Side-chain swaps in an antibody against a Pseudomonas phage tail protein

The starting design was an antibody Fv directed at a phage tail protein from Pseudomonas. Every structure and binding effect described here was computed, and none was measured.

Target: MANQARGQRDYLLSVAAIRIAPLQDAADLDEATTAEVALLKKWKQYRVAVNRVPDQPDYPLSITWPVEPS

Starting design: VH: QVQLVQSGAEVRKPGASVTVSCKTSGYTFTEDLAVWVRQAPGQGLEWMGVIFPDDGETYFAQKFKGRVTLTRDTSTSTVFMELSSLRSDDTAIYYCAREKLFLVDGTMVSKVDFWGQGTLVTVSS VL: DIVMTQSPLSLPVTPGEAASISCRSSQSVVDLFGNSVLDWYLQKPGQSPQLLIYLASYRYTGVPHRFSGSGSGTEFTLKISRVEAEDVGVYYCMQKRARPTFGQGTKVEIK

Predicted structure:
Amino acid sequence: MANQARGQRDYLLSVAAIRIAPLQDAADLDEATTAEVALLKKWKQYRVAVNRVPDQPDYPLSITWPVEPS
Amino acid sequence: QVQLVQSGAEVRKPGASVTVSCKTSGYTFTEDLAVWVRQAPGQGLEWMGVIFPDDGETYFAQKFKGRVTLTRDTSTSTVFMELSSLRSDDTAIYYCAREKLFLVDGTMVSKVDFWGQGTLVTVSS
Amino acid sequence: DIVMTQSPLSLPVTPGEAASISCRSSQSVVDLFGNSVLDWYLQKPGQSPQLLIYLASYRYTGVPHRFSGSGSGTEFTLKISRVEAEDVGVYYCMQKRARPTFGQGTKVEIK
């Protein structure tokens, strides 16, 4: 239960990192569109929420996984 | 219904500053962006800058960096544009507009779909 | 800055004829997702600008189907299949890939 939950959390963190990296690079280089900046903010909020999944009251028995920006 | 209502016309002397307000209604103020565009008499449109009303982050055209300040008041859903060190060639109609953000298949797109009525700022000696 | 060049700058038309306005960017306006981030606006005499087309080809709500946008990368076209009297005004393209910039405008008028 806890090992599977940690595995899922680490997987979702890795997905978020892949999606964030090019958006963050574009923003750092001052080459991002305003829509790309907005999406970057949403992915960062998602990544924080995923990182904090272990803080949920019924973790690891009942988990509400954050929803990706879609 | 979405509305952007701007403050009234202003007259200033060179070297002064001016603030134009833009009160929004009919949408969630913090979910979308506010854009400022100006148009000198008989001239084309010129993009000035944008503000993210949720956190106040701003981006400006290079021409206006250091002279334009964008702020917002989330309690009144109002955006403010201040232009400082005014010159006669700053005489223009100043527009605010909403840049709506939305997701399509995991990509973010935007459209600048609602415009204020414009505010004439005249800079003359 | 990305320079947007419109052609023609003045376009007298007879009602019922087609009109075509081109817009060329000095560099690609394609974003990280492959979208051409290019809008078209109409400013009717004495009015604020109004959105016609976004993402090069998507017609904004309520815009008549006689307006169509096409193109990608650096070259874009707005077509009006049958010009009506209410279509007079100045048409602007605007890229939003970098700090946004407008084209010079194309004045469409009835001859």

Numbering runs sequentially along each chain and follows no antibody convention.

The Fv sat mainly on one target helix. Heavy-chain Phe52, Tyr59, Leu101 and Met108 covered its face between Thr34 and Lys42, while heavy-chain Leu103 reached target Pro69 and Ser70. Heavy-chain Glu99 hydrogen-bonded to target Thr34, and heavy-chain Asp55 and Glu57 formed salt bridges with target Lys41. The light chain met target Leu23, Asp30, Glu31, Glu36 and Leu39.

1. Heavy-chain V109K was predicted to be advantageous and gave the new incumbent, the best design so far. Both valine and lysine at this CDR-H3 position only grazed target Ala35, so the contacts did not explain the gain.

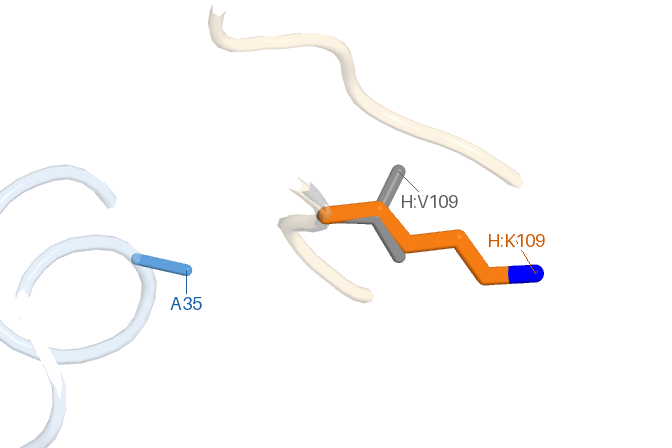
Heavy-chain V109K beside target Ala35, with the old side chain gray, the new one orange and the target blue. Dashes in these pictures mark polar contacts in a single prediction; the text counts only contacts that most of the models share.

2. With heavy-chain E99Q and light-chain L32Y and R97N, the modelled interface deteriorated sharply. The original residues had hydrogen-bonded to target Thr34, Glu36 and the Glu31 backbone, respectively. The variant could not be placed reliably, and no single swap could be blamed.

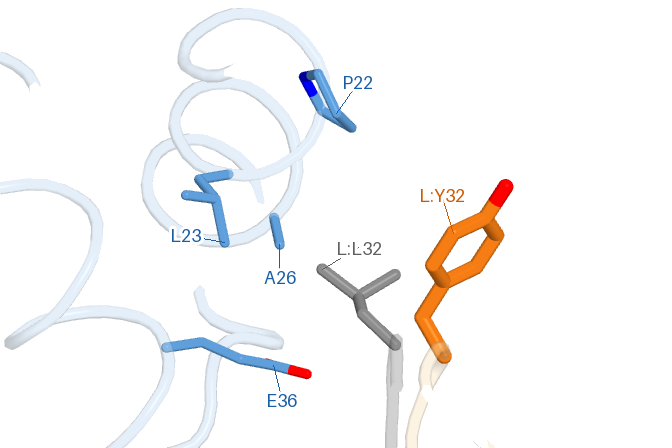
Light-chain L32Y, overlaid on the earlier pose, with target Pro22, Leu23, Ala26 and Glu36.

3. Heavy-chain G106A was predicted to be tolerated, and the incumbent stayed. Glycine had brushed target Leu39 and Ser70, and alanine brushed only Leu39, suggesting that an added methyl group had little to grip.

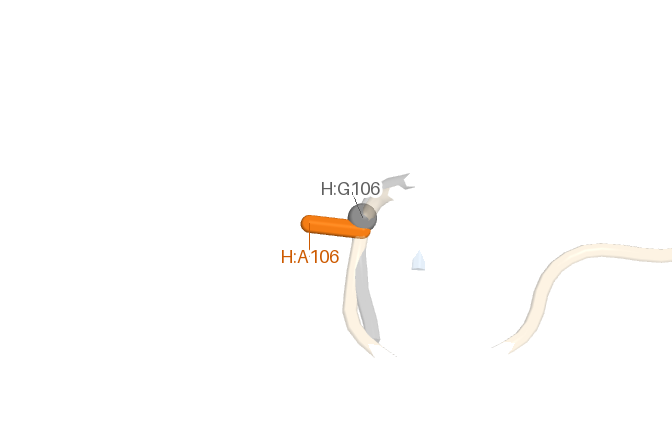
Heavy-chain G106A, with no target residue near enough to draw.

4. Predicted affinity was much lower after heavy-chain F52L with light-chain D31S and L32S. The swaps removed an aromatic ring lying across target Thr34, Val37, Ala38 and Lys41, along with an acid and a leucine beside target Glu36. No dependable pose emerged; lost packing may have outweighed any relief of charge repulsion.

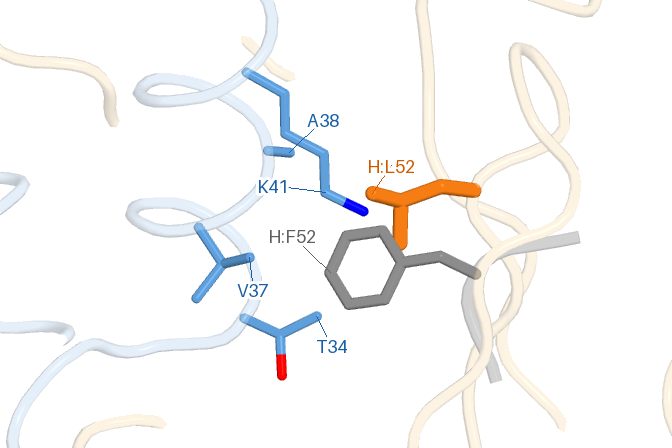
Heavy-chain F52L with target Thr34, Val37, Ala38 and Lys41.

5. Heavy-chain F52L and M108E together were predicted to be severely damaging. Methionine had rested against target Ala35, Ala38, Leu39 and Lys42. Putting a charge on that largely nonpolar patch while removing the ring was plausibly costly, though the variant's placement was uncertain.

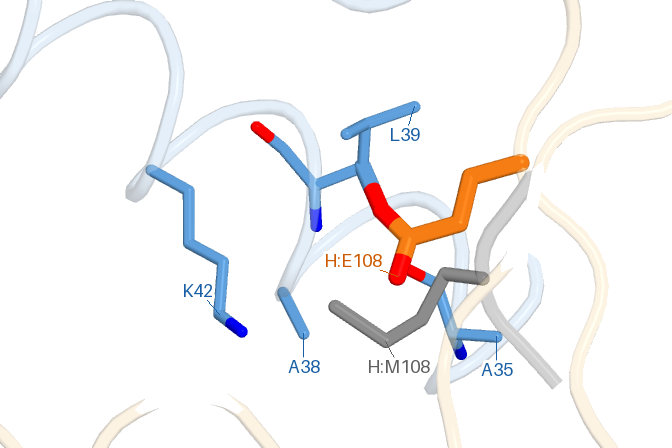
Heavy-chain M108E with target Ala35, Ala38, Leu39 and Lys42.

6. This round paired heavy-chain D55P with light-chain F33L, and predicted affinity was far lower. The aspartate had formed a salt bridge with target Lys41, and the phenylalanine had leaned on target Glu36 and Leu39. Proline lacks the charge and leucine offers less surface, but no reliable pose showed which mattered.

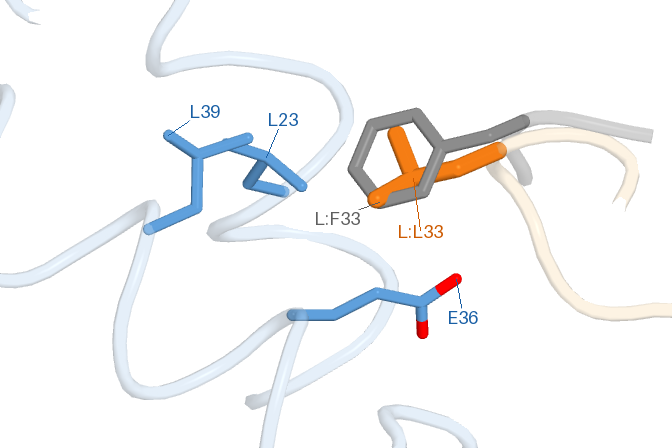
Light-chain F33L with target Leu23, Glu36 and Leu39.

7. The modelled interface deteriorated greatly with heavy-chain E99Y and M108V. Tyrosine traded the hydrogen bond to target Thr34 for packing on Thr34 and Ala35. Valine kept target Ala35 and Leu39 and added Glu36, but left Ala38 and Lys42. Despite new contacts elsewhere, heavy-chain Tyr59 lost target Val37 and light-chain Arg99 lost its salt bridge to target Asp30, suggesting a wider disturbance.

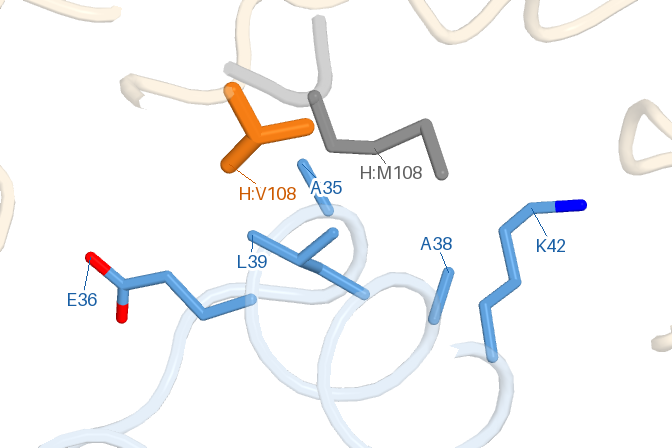
Heavy-chain M108V with target Ala35, Glu36, Ala38, Leu39 and Lys42.

8. Heavy-chain E99G alone was predicted to be highly damaging. Glycine made no lasting target contact, and the antibody took a different pose. The glutamate's hydrogen bond to target Thr34 had probably helped position it on the helix.

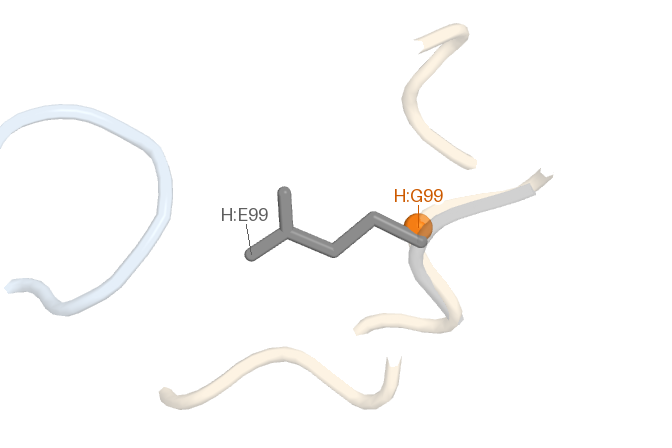
Heavy-chain E99G, with the old binder overlaid on the new pose and no target residue near enough to draw.

9. Heavy-chain D54E and L103F gave higher predicted affinity, and both joined the incumbent. Glutamate just reached target Gln45, whereas aspartate had made no steady contact. Phenylalanine kept leucine's contacts with target Lys42, Pro69 and Ser70 and added Leu39. The broader ring offered a plausible explanation, although this round did not separate the swaps.

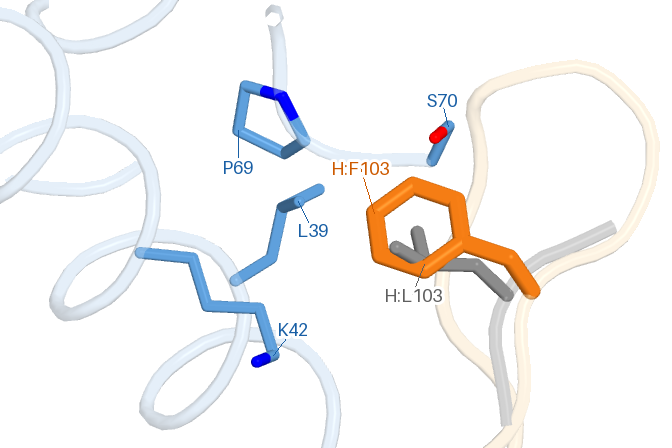
Heavy-chain L103F with target Leu39, Lys42, Pro69 and Ser70.

10. After heavy-chain L33P and L101G, predicted affinity was far lower. In the incumbent, the first leucine had covered target Thr34 and the second Ala35 and Ala38. The new pose was unresolved, but such small target residues probably needed side chains long enough to reach them.

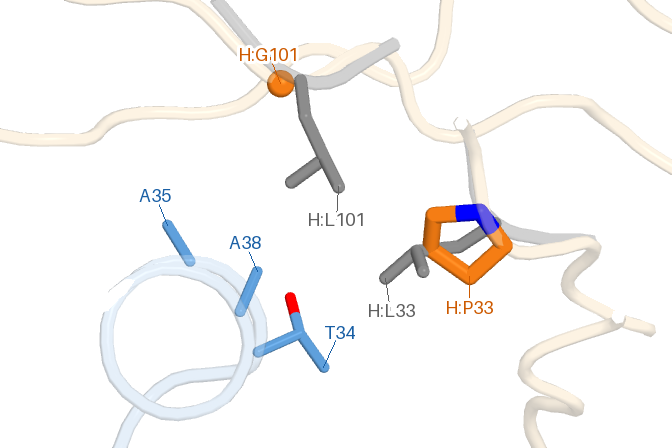
Heavy-chain L101G and L33P, overlaid on the earlier pose, with target Thr34, Ala35 and Ala38.

11. Heavy-chain Y59Q and F103Y left predicted affinity about level and were not kept. Glutamine only skimmed target Thr34 and Val37, and the new tyrosine held Pro69 and Ser70 without Leu39 or Lys42. Other packing also thinned, but heavy-chain Glu54 gained a hydrogen bond to target Gln45, perhaps compensating.

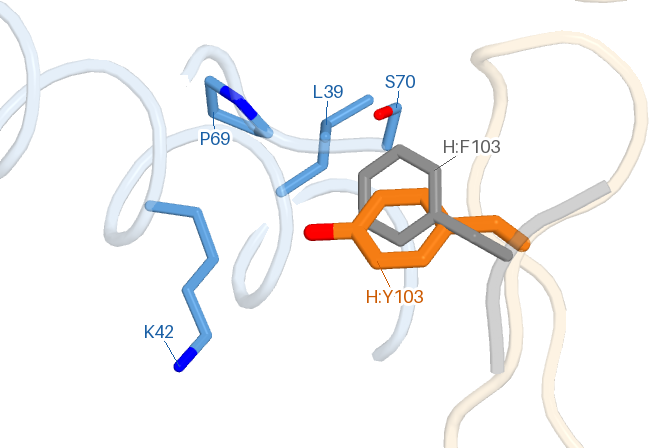
Heavy-chain F103Y with target Leu39, Lys42, Pro69 and Ser70.

12. On its own, heavy-chain E99Y made the modelled interface deteriorate markedly, leaving no trustworthy pose. With both tiny glycine and bulky tyrosine faring poorly, the position seemed to depend on glutamate's particular fit and its hydrogen bond to target Thr34.

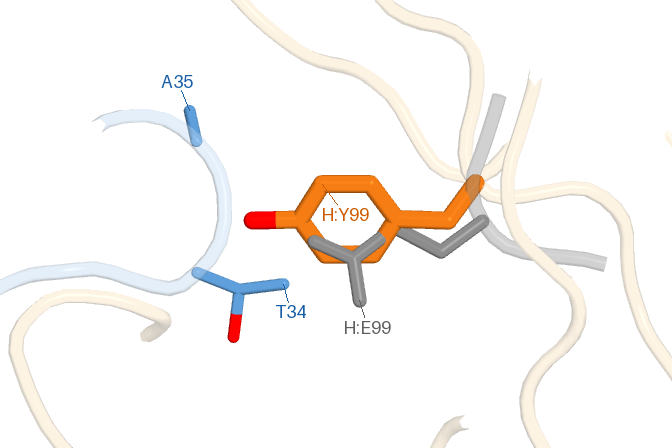
Heavy-chain E99Y with target Thr34 and Ala35.

13. Heavy-chain E54R and M108S with light-chain L32H were predicted to be very damaging. They reversed a charge near target Gln45, shortened the side chain covering Ala35, Ala38, Leu39 and Lys42, and replaced the leucine against Glu36. Lost nonpolar packing was a possible cause, with no credible pose to confirm it.

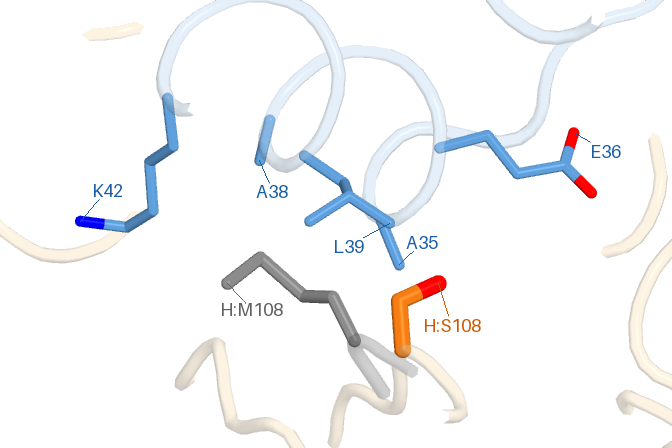
Heavy-chain M108S, overlaid on the earlier pose, with target Ala35, Glu36, Ala38, Leu39 and Lys42.

14. Heavy-chain E54D and S110T brought much lower predicted affinity. Returning to aspartate lost the light touch on target Gln45, while threonine pressed on Ala35 where serine had only grazed Thr34 and Ala35. Its extra methyl group may have crowded the helix, but these modest changes did not readily explain so large a drop.

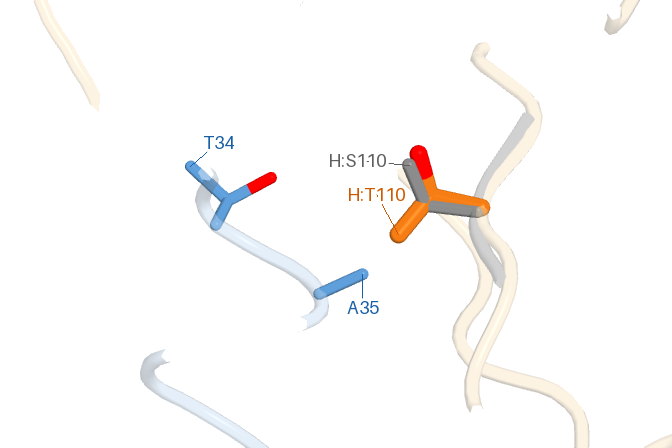
Heavy-chain S110T with target Thr34 and Ala35.

15. When heavy-chain F103L, M108E and S110T were combined, the modelled interface deteriorated severely. Leucine lost target Leu39 and Lys42, glutamate also lost Leu39, and threonine again pressed on Ala35. The glutamate did form a salt bridge with target Lys42, but that was apparently too little to offset the other changes.

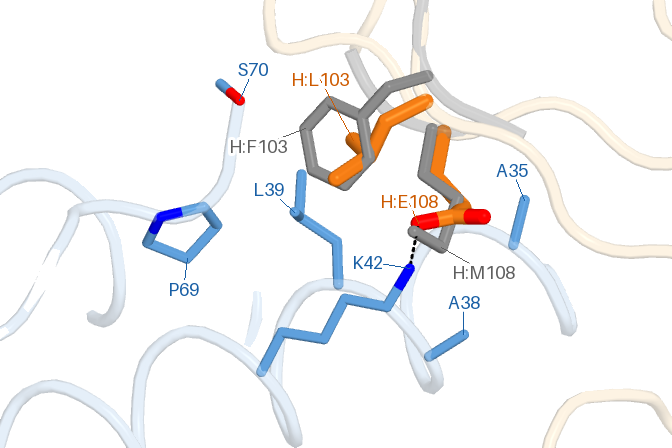
Heavy-chain M108E and F103L with target Ala35, Ala38, Leu39, Lys42, Pro69 and Ser70.

16. With heavy-chain A34V, V104L and M108L, the modelled interface improved, and all were carried forward. Positions 34 and 104 had no lasting target contact before or after. Heavy-chain Leu108 kept target Ala38, Leu39 and Lys42 but released Ala35. Light-chain Phe33 gained target Leu23, while heavy-chain Leu33 lost target Thr34. Leucine seemed to suit the nonpolar patch, though no swap could be credited alone.

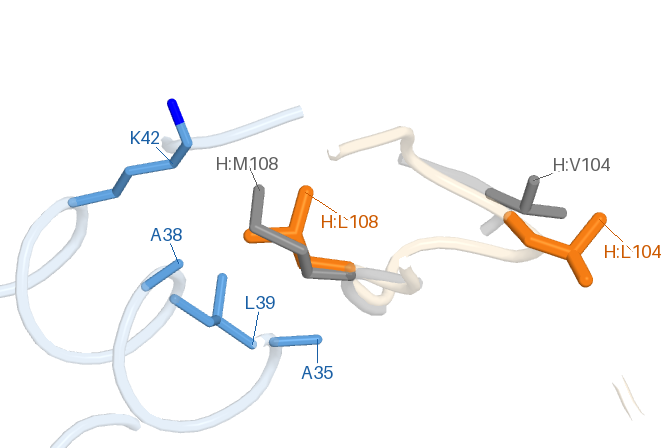
Heavy-chain M108L and V104L with target Ala35, Ala38, Leu39 and Lys42.

17. Heavy-chain F103L by itself lowered predicted affinity, so the incumbent stayed. Phenylalanine had spanned target Leu39, Pro69 and Ser70, whereas leucine held only Ser70. Although heavy-chain Leu33 regained target Thr34, this isolated reversal suggested that the ring was valuable for bridging the helix and the terminal loop.

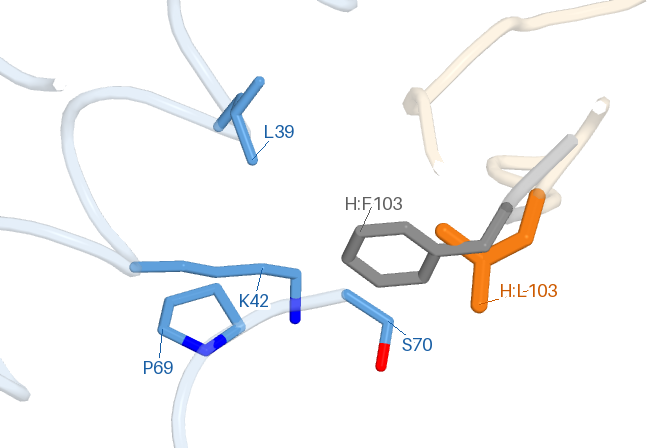
Heavy-chain F103L with target Leu39, Lys42, Pro69 and Ser70.

The best design came from round 16, with far higher predicted affinity than the start and a confidently modelled interface. It carried heavy-chain A34V, D54E, L103F, V104L, M108L and V109K.

Final design: VH: QVQLVQSGAEVRKPGASVTVSCKTSGYTFTEDLVVWVRQAPGQGLEWMGVIFPEDGETYFAQKFKGRVTLTRDTSTSTVFMELSSLRSDDTAIYYCAREKLFFLDGTLKSKVDFWGQGTLVTVSS VL: DIVMTQSPLSLPVTPGEAASISCRSSQSVVDLFGNSVLDWYLQKPGQSPQLLIYLASYRYTGVPHRFSGSGSGTEFTLKISRVEAEDVGVYYCMQKRARPTFGQGTKVEIK

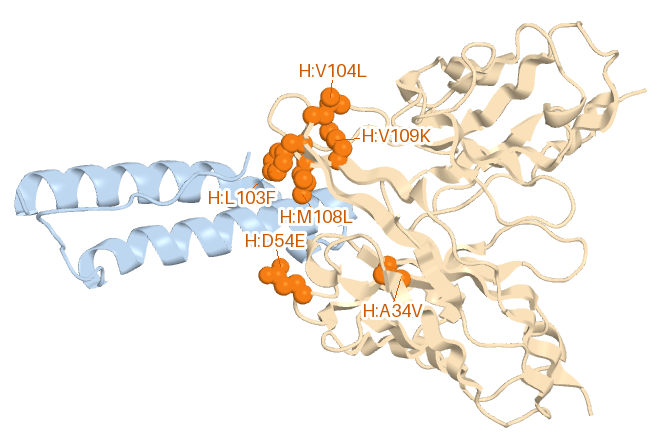
The final complex, with the target pale blue, the binder pale orange and side chains that differ from the start as orange spheres.

For this target, the predictions favored nonpolar cover over the helix, held by specific polar contacts. On the heavy chain, that meant aromatic Phe52 over target Val37 and Ala38, leucines at 101 and 108 around Ala38, and an aromatic ring at 103 reaching Pro69. Heavy-chain Glu99, bonded to target Thr34, was the clearest polar requirement.

The favored design also kept heavy-chain acids at 55 and 57 beside target Lys41, light-chain Leu32 and Phe33 against target Glu36, Leu23 and Leu39, and light-chain arginines at 97 and 99 by target Glu31 and Asp30, though none was tested alone. The predictions argued against replacing heavy-chain Glu99 or trading heavy-chain Phe103 for leucine. From combined swaps only, they also discouraged smaller residues at heavy-chain 52 and 101, short or charged ones at 108, and threonine at 110.